Nanobody designs against the toxin RelE

An arginine on a β-strand, with nonpolar and other basic side chains nearby, marked the site where the starting nanobody placed its long, acidic CDR3. The target was the addiction module toxin RelE from unclassified Candidatus Omnitrophota. All structures and changes in binding described here were computed, not measured.

Target sequence: MYNLEISPSAFKYLEQLTKKHKNVADRIAYSLDRLRTEPLMGKKLMGELKGLRSLRVGDYRVIYCVVARKILIQVIKIGHRREIYT

Starting nanobody: EVQLVESGGGLVQPGGSLRLSCAASGRIDSNDVLAWFRQAPGQEREFVAGIEWFNPDGLYADSVRGRFTNSRDNSKNTLYLQMNSLRAEDTAVYYCAAIADDDDDDDDDDLFKVYWGQGTLVTVSS

In silico complex, binder last:
Amino acid sequence: MYNLEISPSAFKYLEQLTKKHKNVADRIAYSLDRLRTEPLMGKKLMGELKGLRSLRVGDYRVIYCVVARKILIQVIKIGHRREIYT
Amino acid sequence: EVQLVESGGGLVQPGGSLRLSCAASGRIDSNDVLAWFRQAPGQEREFVAGIEWFNPDGLYADSVRGRFTNSRDNSKNTLYLQMNSLRAEDTAVYYCAAIADDDDDDDDDDLFKVYWGQGTLVTVSS
């Protein structure tokens, strides 16, 4: 079972999402927990040779990487497919 | 597009310090993550540290927490990595990366685009 490191920004994103869309936040949290037993579940980003993967949860995407030699998953960023809040 | 140029790598003794720089040019949005990754020979590239451009709370891998510190200079669009208490295990090529919310052309699963620098070598050797 892999260890899961979640960046502070990704964690804060989930906290805010829990306030607004709890069911979606729960689905994302469940999917992150599944990475611990299925680390390669997410898709390699197109054109990316070394490491970053994208896990799809509905309209949300989670960017993470797998450090197999450390049995470690690093969750870096969570974002939404259609919402641009620039 | 984003262009990234790393500098500051070198040879240092265990327990020593180095400061890496990553000069970024091009469009950087407020939600983009600028991050440091590292890769030792024959190993996977791993996340080291990151920061959103307007959020000072840094992201750190557990292996470097307490020893490495991100900072930025907004006037120069430059990200810094202060590396203290260096160990032999920190020897690697360090890469700066930008993880951006890119173009949302529909039907692609690629919400994010990653831009990489050329890398800068850090060697920690007694």

Residues were numbered sequentially along each chain, not by an antibody scheme. The arginine was target R61, and binder L111 and F112 rested against it. CDR1 reached target K77, CDR2 met target S7, P8 and S9, and the framework covered target L52, V67 and I76.

1. D110Y, in CDR3, was predicted to be harmless but no help. The aspartate had only grazed target L45, and the tyrosine just brushed target K43, K44 and M46. Neither side chain engaged that loop firmly, which probably explained the indifference to size and charge. The starting design was kept.

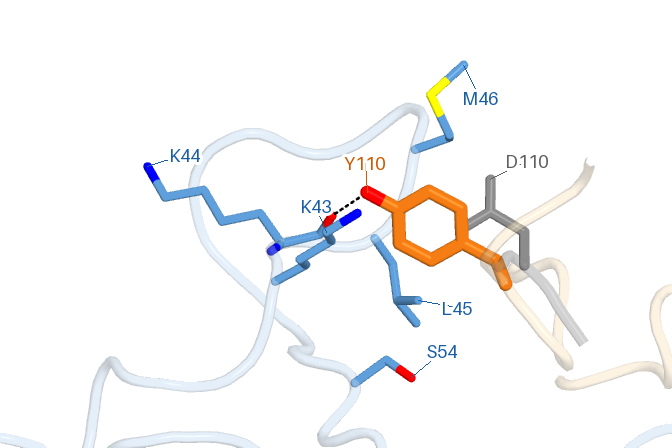
D110Y is shown with the old side chain in gray, the new one in orange, and target K43, K44, L45 and M46 in blue. In every panel, a dashed line is a polar contact in that particular model; the text counts only contacts that most of the models share.

2. D104N+D109S removed two CDR3 charges and left predicted binding about level. Binder position 104 had no lasting contact in either form. Serine at 109 gave up salt bridges to target K43 and R56, while binder D107 gained one to target R81. A loop so rich in aspartate may have traded one ion pair for another. Neither edit was retained.

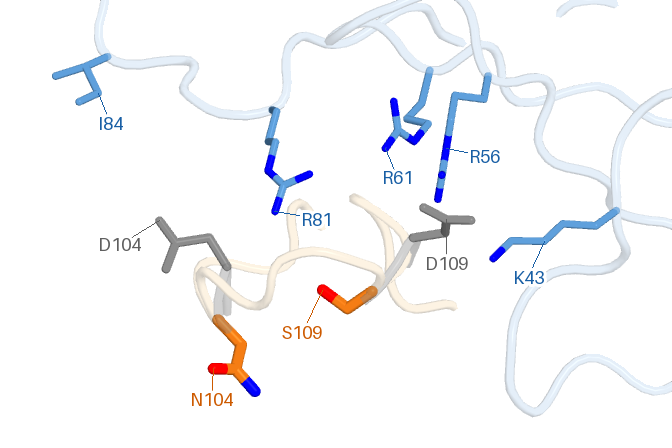
D109S and D104N are shown with target K43, R56, R61 and R81.

3. L59Q, in CDR2, was predicted to stabilize the complex. Like leucine, glutamine lay against target S7 and P8, but its amide also formed a hydrogen bond to target S9. A polar group appeared to suit this serine-rich start of a helix. Elsewhere, binder E44 and W116 picked up contacts with target V67 and K50, respectively. This became the best design so far.

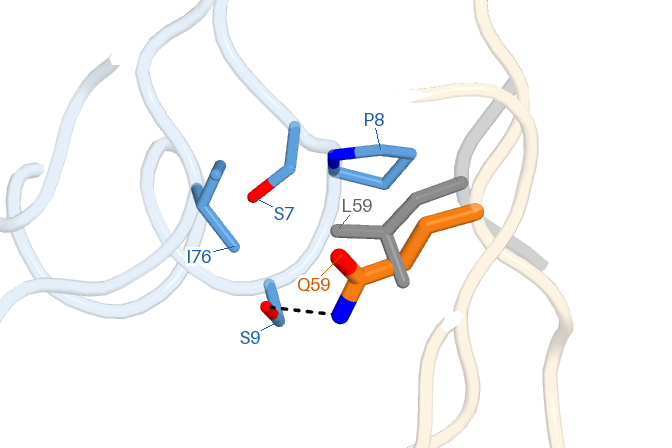
L59Q is shown with target S7, P8 and S9.

4. N31I+Q59L brought a predicted loss. In CDR1, N31 had made a backbone hydrogen bond to target K77, whereas isoleucine found no steady partner. Leucine at 59 touched target S7 but lost P8 and the bond to S9. New salt bridges from binder D32 and E52 to target K77 apparently did not compensate, and the pair was dropped.

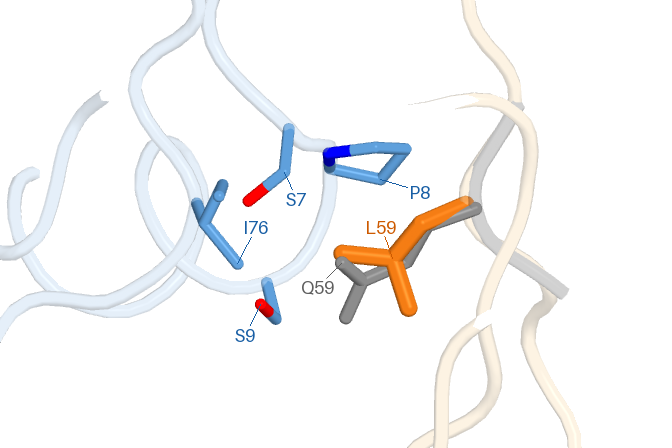
Q59L is shown with target S7, P8, S9 and I76.

5. V33Y+L111D was superior by the score. In CDR1, tyrosine extended valine's contact with target K77 to the neighboring I76. In CDR3, leucine had leaned on target R61 and R81, and aspartate now formed a salt bridge with R61. Wider packing, charge pairing or both may have outweighed the loss of the hydrogen bonds from binder N31 and Q59. Both edits joined Q59 in the best design so far.

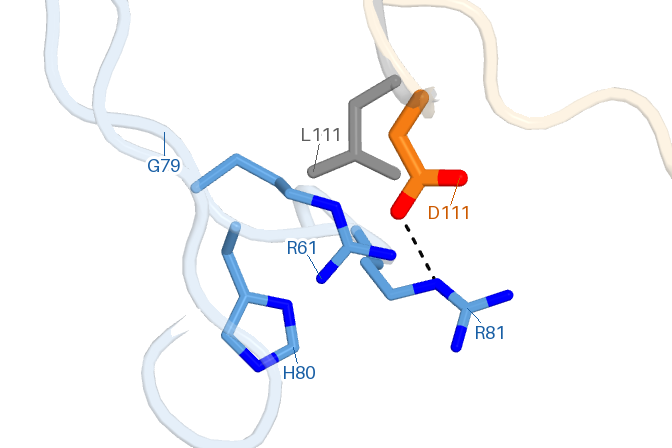
L111D is shown with target R61, G79, H80 and R81.

6. I99Q+D110V, both in CDR3, was predicted to be very harmful. Binder I99 had lightly touched target I76 and K77, and D110 had skimmed target L45. The variant could not be placed on the target with confidence, so no new contacts were available to explain the result. It was set aside.

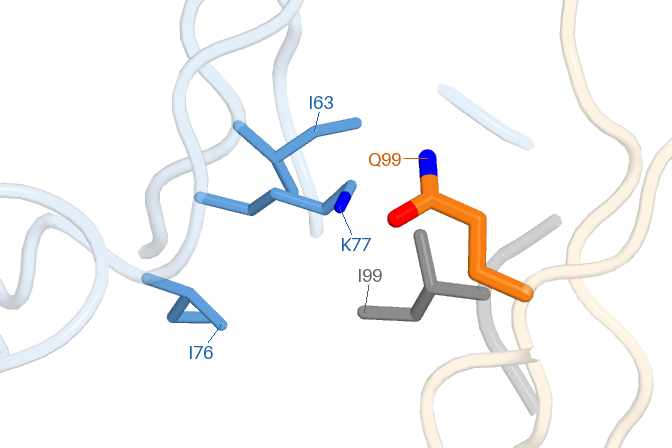
I99Q is shown with target I63, I76 and K77, the variant laid onto the earlier design's pose.

7. Y33V+Q59L restored two starting residues and was inferior by the score. Valine scarcely reached target I76 and K77, which the tyrosine had covered, and leucine met target S7 instead of P8 and S9. Binder N31 and E52 gained polar contacts with target K77, seemingly too little to offset the reduced packing. Y33 and Q59 stayed.

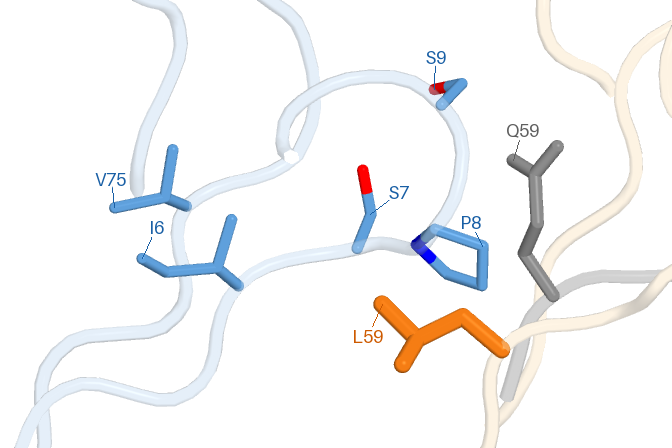
Q59L is shown with target I6, S7, P8, S9 and V75.

8. D111E+V114T gave a large predicted loss and was discarded. Glutamate preserved the salt bridge to target R61, although binder D109 lost its own to target K43. Near the end of CDR3, V114 had sat against target L52, while threonine only grazed target L45, M46 and L52. A hydroxyl in this nonpolar patch was a plausible cost, but the longer acid could also have contributed.

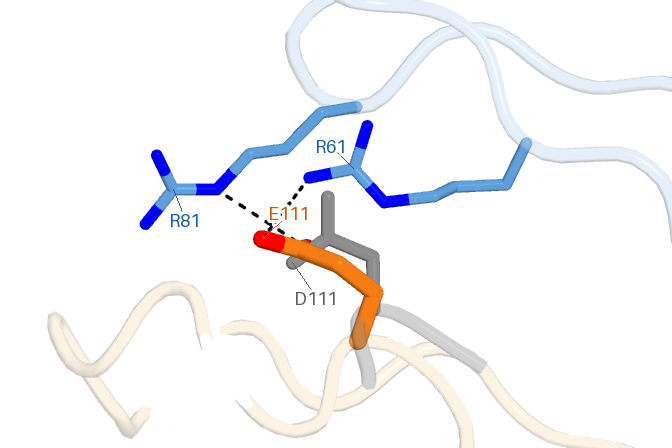
D111E is shown with target R61 and R81.

9. E52V+I99Q was predicted to destabilize the complex greatly. The nanobody adopted a different pose. In CDR2, E52 had hydrogen-bonded to target S9, whereas valine lay against target L49. Binder Q99 bonded to the backbone of target K44 and M46, in place of isoleucine's faint contacts with target I76 and K77. The new bonds belonged to a rearranged interface and did not simply add to the old one. Neither edit was kept.

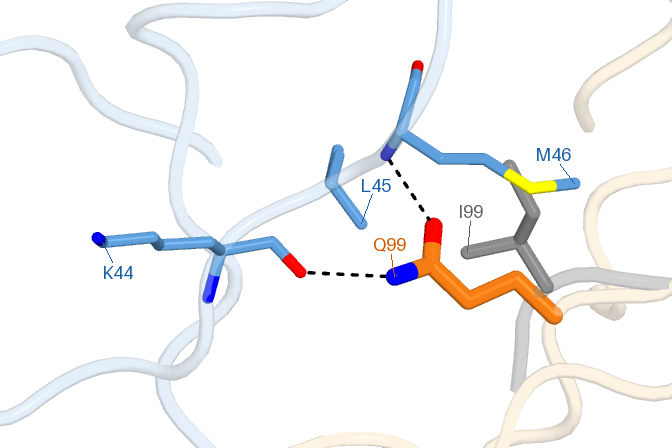
I99Q is shown with target K44, L45 and M46, the old binder laid onto the new pose.

10. D111N+F112Y was predicted to be harmful. Asparagine, similar to aspartate in size but neutral, lost the salt bridge to target R61 and hardly touched target R81. Tyrosine at 112 kept phenylalanine's contacts with target R61 and I63 but exchanged K77 and G79 for L45. Either the missing charge or the shifted ring could have been responsible, and both edits were dropped.

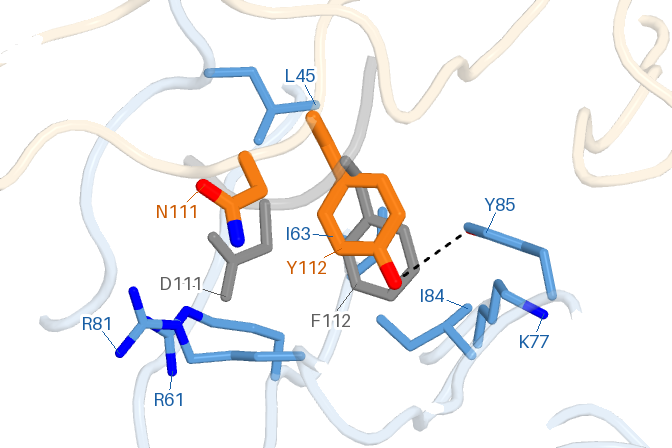
F112Y and D111N are shown with target L45, R61, I63, K77 and R81.

11. D57S+F112Q was inferior by the score to the best design so far. Binder position 57, in CDR2, made no persistent contact before or after. Glutamine at 112 touched target L45 and I63 but no longer R61, K77 or G79. A flexible amide was probably a poor substitute for a flat ring that could lie along arginine and lysine side chains, even though binder Q59 regained its bond to target S9.

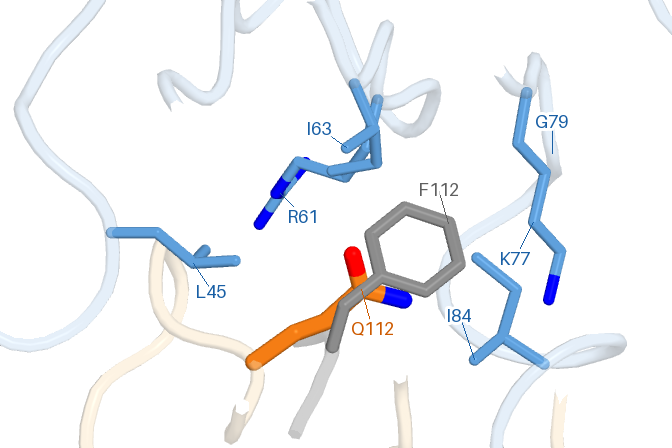
F112Q is shown with target L45, R61, I63, K77 and G79.

12. With D111E+V114L, the predicted loss was large. This time glutamate left target R61 and paired with target K43. Leucine at 114 held on to target L52 and added L45. The design thus fared badly despite a salt bridge and wider nonpolar contact, which suggested that side-chain length mattered at one or both positions. D111 and V114 remained.

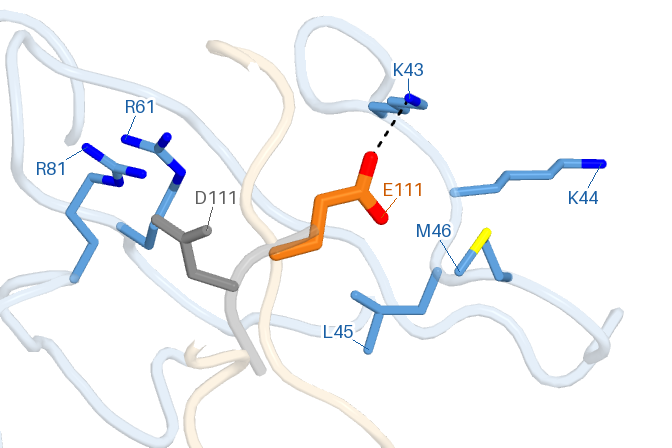
D111E is shown with target K43, L45, R61 and R81.

13. D101K+D111R reversed two CDR3 charges and was predicted to destabilize the complex. Binder position 101 stayed peripheral, with the lysine just reaching target R81 and R82. Arginine at 111 lost the bridge to target R61 and merely brushed target M46, while binder D110 took over the pairing. Positive charge likely suited this basic surface poorly, and the edits were not carried forward.

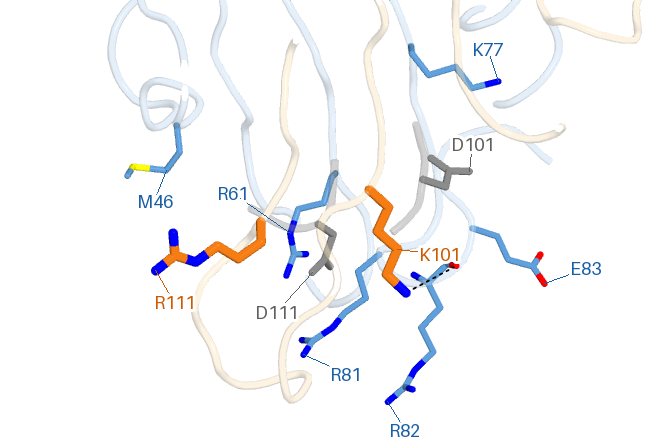
D111R and D101K are shown with target M46, R61, R81 and R82.

14. D111L+V114I came out as a predicted loss. Leucine spread over target R61, H80 and R81 but could not form a salt bridge. Isoleucine at 114 reached target L45 as well as L52. Extra packing seemed not to replace the ion pair, although the added bulk at 114 could have carried its own cost. The best design so far was unchanged.

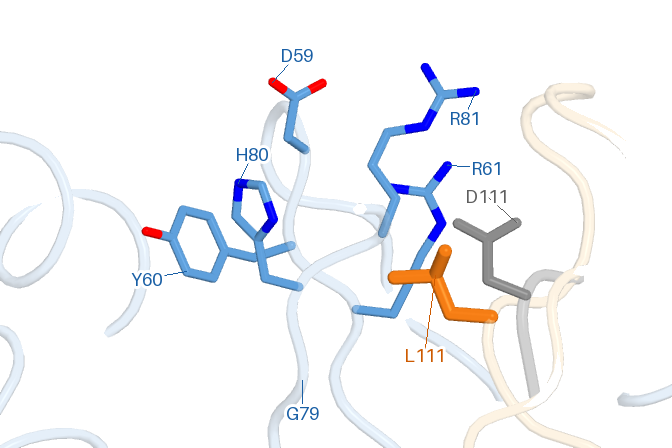
D111L is shown with target R61, G79, H80 and R81.

15. N31S+D103G made no appreciable difference by the score. Binder position 31 was only in glancing contact with target K77 as either residue, and position 103, in CDR3, had no regular partner. With little interaction to lose, both positions appeared tolerant. The edits were not adopted.

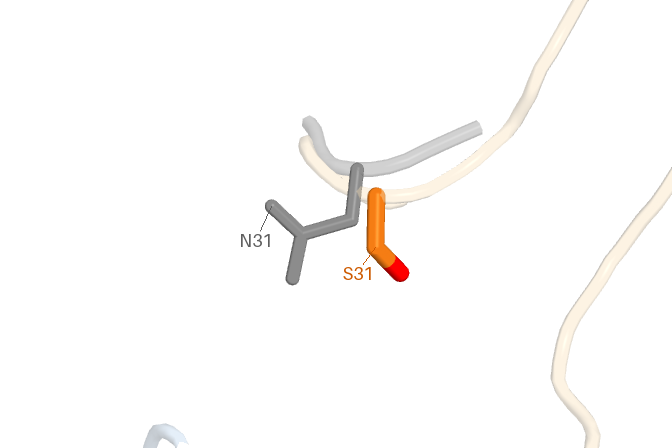
N31S is shown with no target residue close enough to be drawn.

16. Q59L+V114T was predicted to be severely harmful and was rejected. Binder Q59 had rested on target P8 and S9, and V114 on target L52. No reliable pose emerged for the variant, so its contacts could not account for the loss. Each edit had also appeared in an earlier unfavorable pair, but their shares here could not be separated.

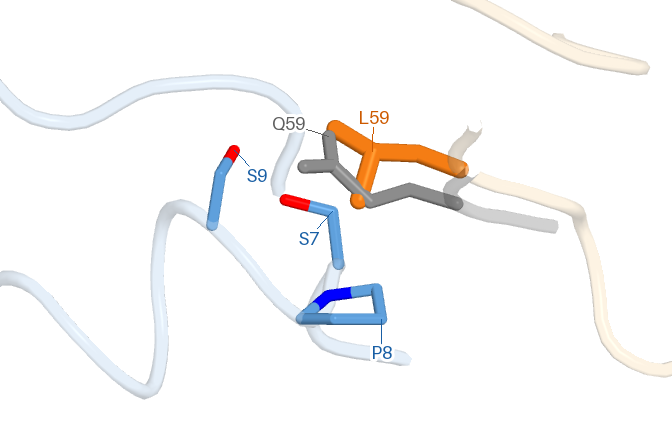
Q59L is shown with target S7, P8 and S9.

17. Q59D+D110Y produced a large predicted gain. Where glutamine had only touched target P8 and S9, aspartate fitted against S7, P8 and S9 and hydrogen-bonded to both the backbone and the side chain of S9. A short carboxylate often suits the start of a helix, where backbone NH groups lie exposed. Binder Y110 had no steady contact, and D109 lost its salt bridge to target K43. Since D110Y alone had been neutral in the starting design, Q59D was the likelier source of the gain, though it was never tried alone. Both edits were kept.

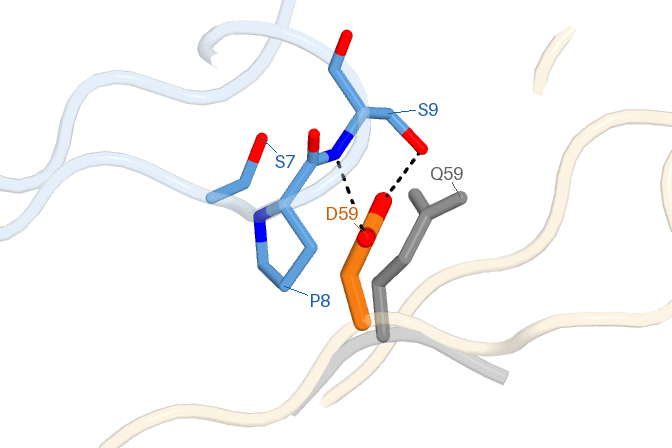
Q59D is shown with target S7, P8 and S9.

Design 17 was the best overall. It differed from the starting nanobody by V33Y+L59D+D110Y+L111D, was far superior to it by the score, and had a confidently predicted interface.

Final sequence: EVQLVESGGGLVQPGGSLRLSCAASGRIDSNDYLAWFRQAPGQEREFVAGIEWFNPDGDYADSVRGRFTNSRDNSKNTLYLQMNSLRAEDTAVYYCAAIADDDDDDDDDYDFKVYWGQGTLVTVSS

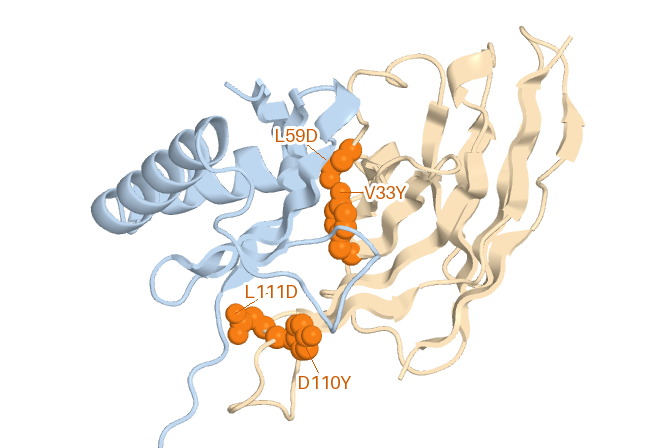
The whole final complex is shown with the target in pale blue, the binder in pale orange, and side chains that differ from the start as orange spheres.

For this target, the predictions favored short acids at particular polar sites, supported by aromatic and compact nonpolar side chains. At binder position 59, glutamine was preferred to leucine, and the best design had aspartate bonded to target S9. Aspartate at 111 paired with target R61. Binder F112 spanned target R61, I63, K77 and G79, binder Y33 covered target I76 and K77, and binder V114 met target L52. The unedited framework also carried much of the modelled interface: F37 and F47 lay on target I76, W116 lay on target K50 and L52, and E46 formed salt bridges with target R69 and K70.

The predictions disfavored designs that lengthened, neutralized or reversed the acid at binder position 111, added polarity at 99 or 112, or made 114 larger or more polar. Those edits all came in pairs, so the preference at each position remained an inference. Edits at the loosely engaged binder positions 103, 104 and 110 could be tolerated, which suggested that placing an acid next to a suitable partner mattered more than the total negative charge of CDR3.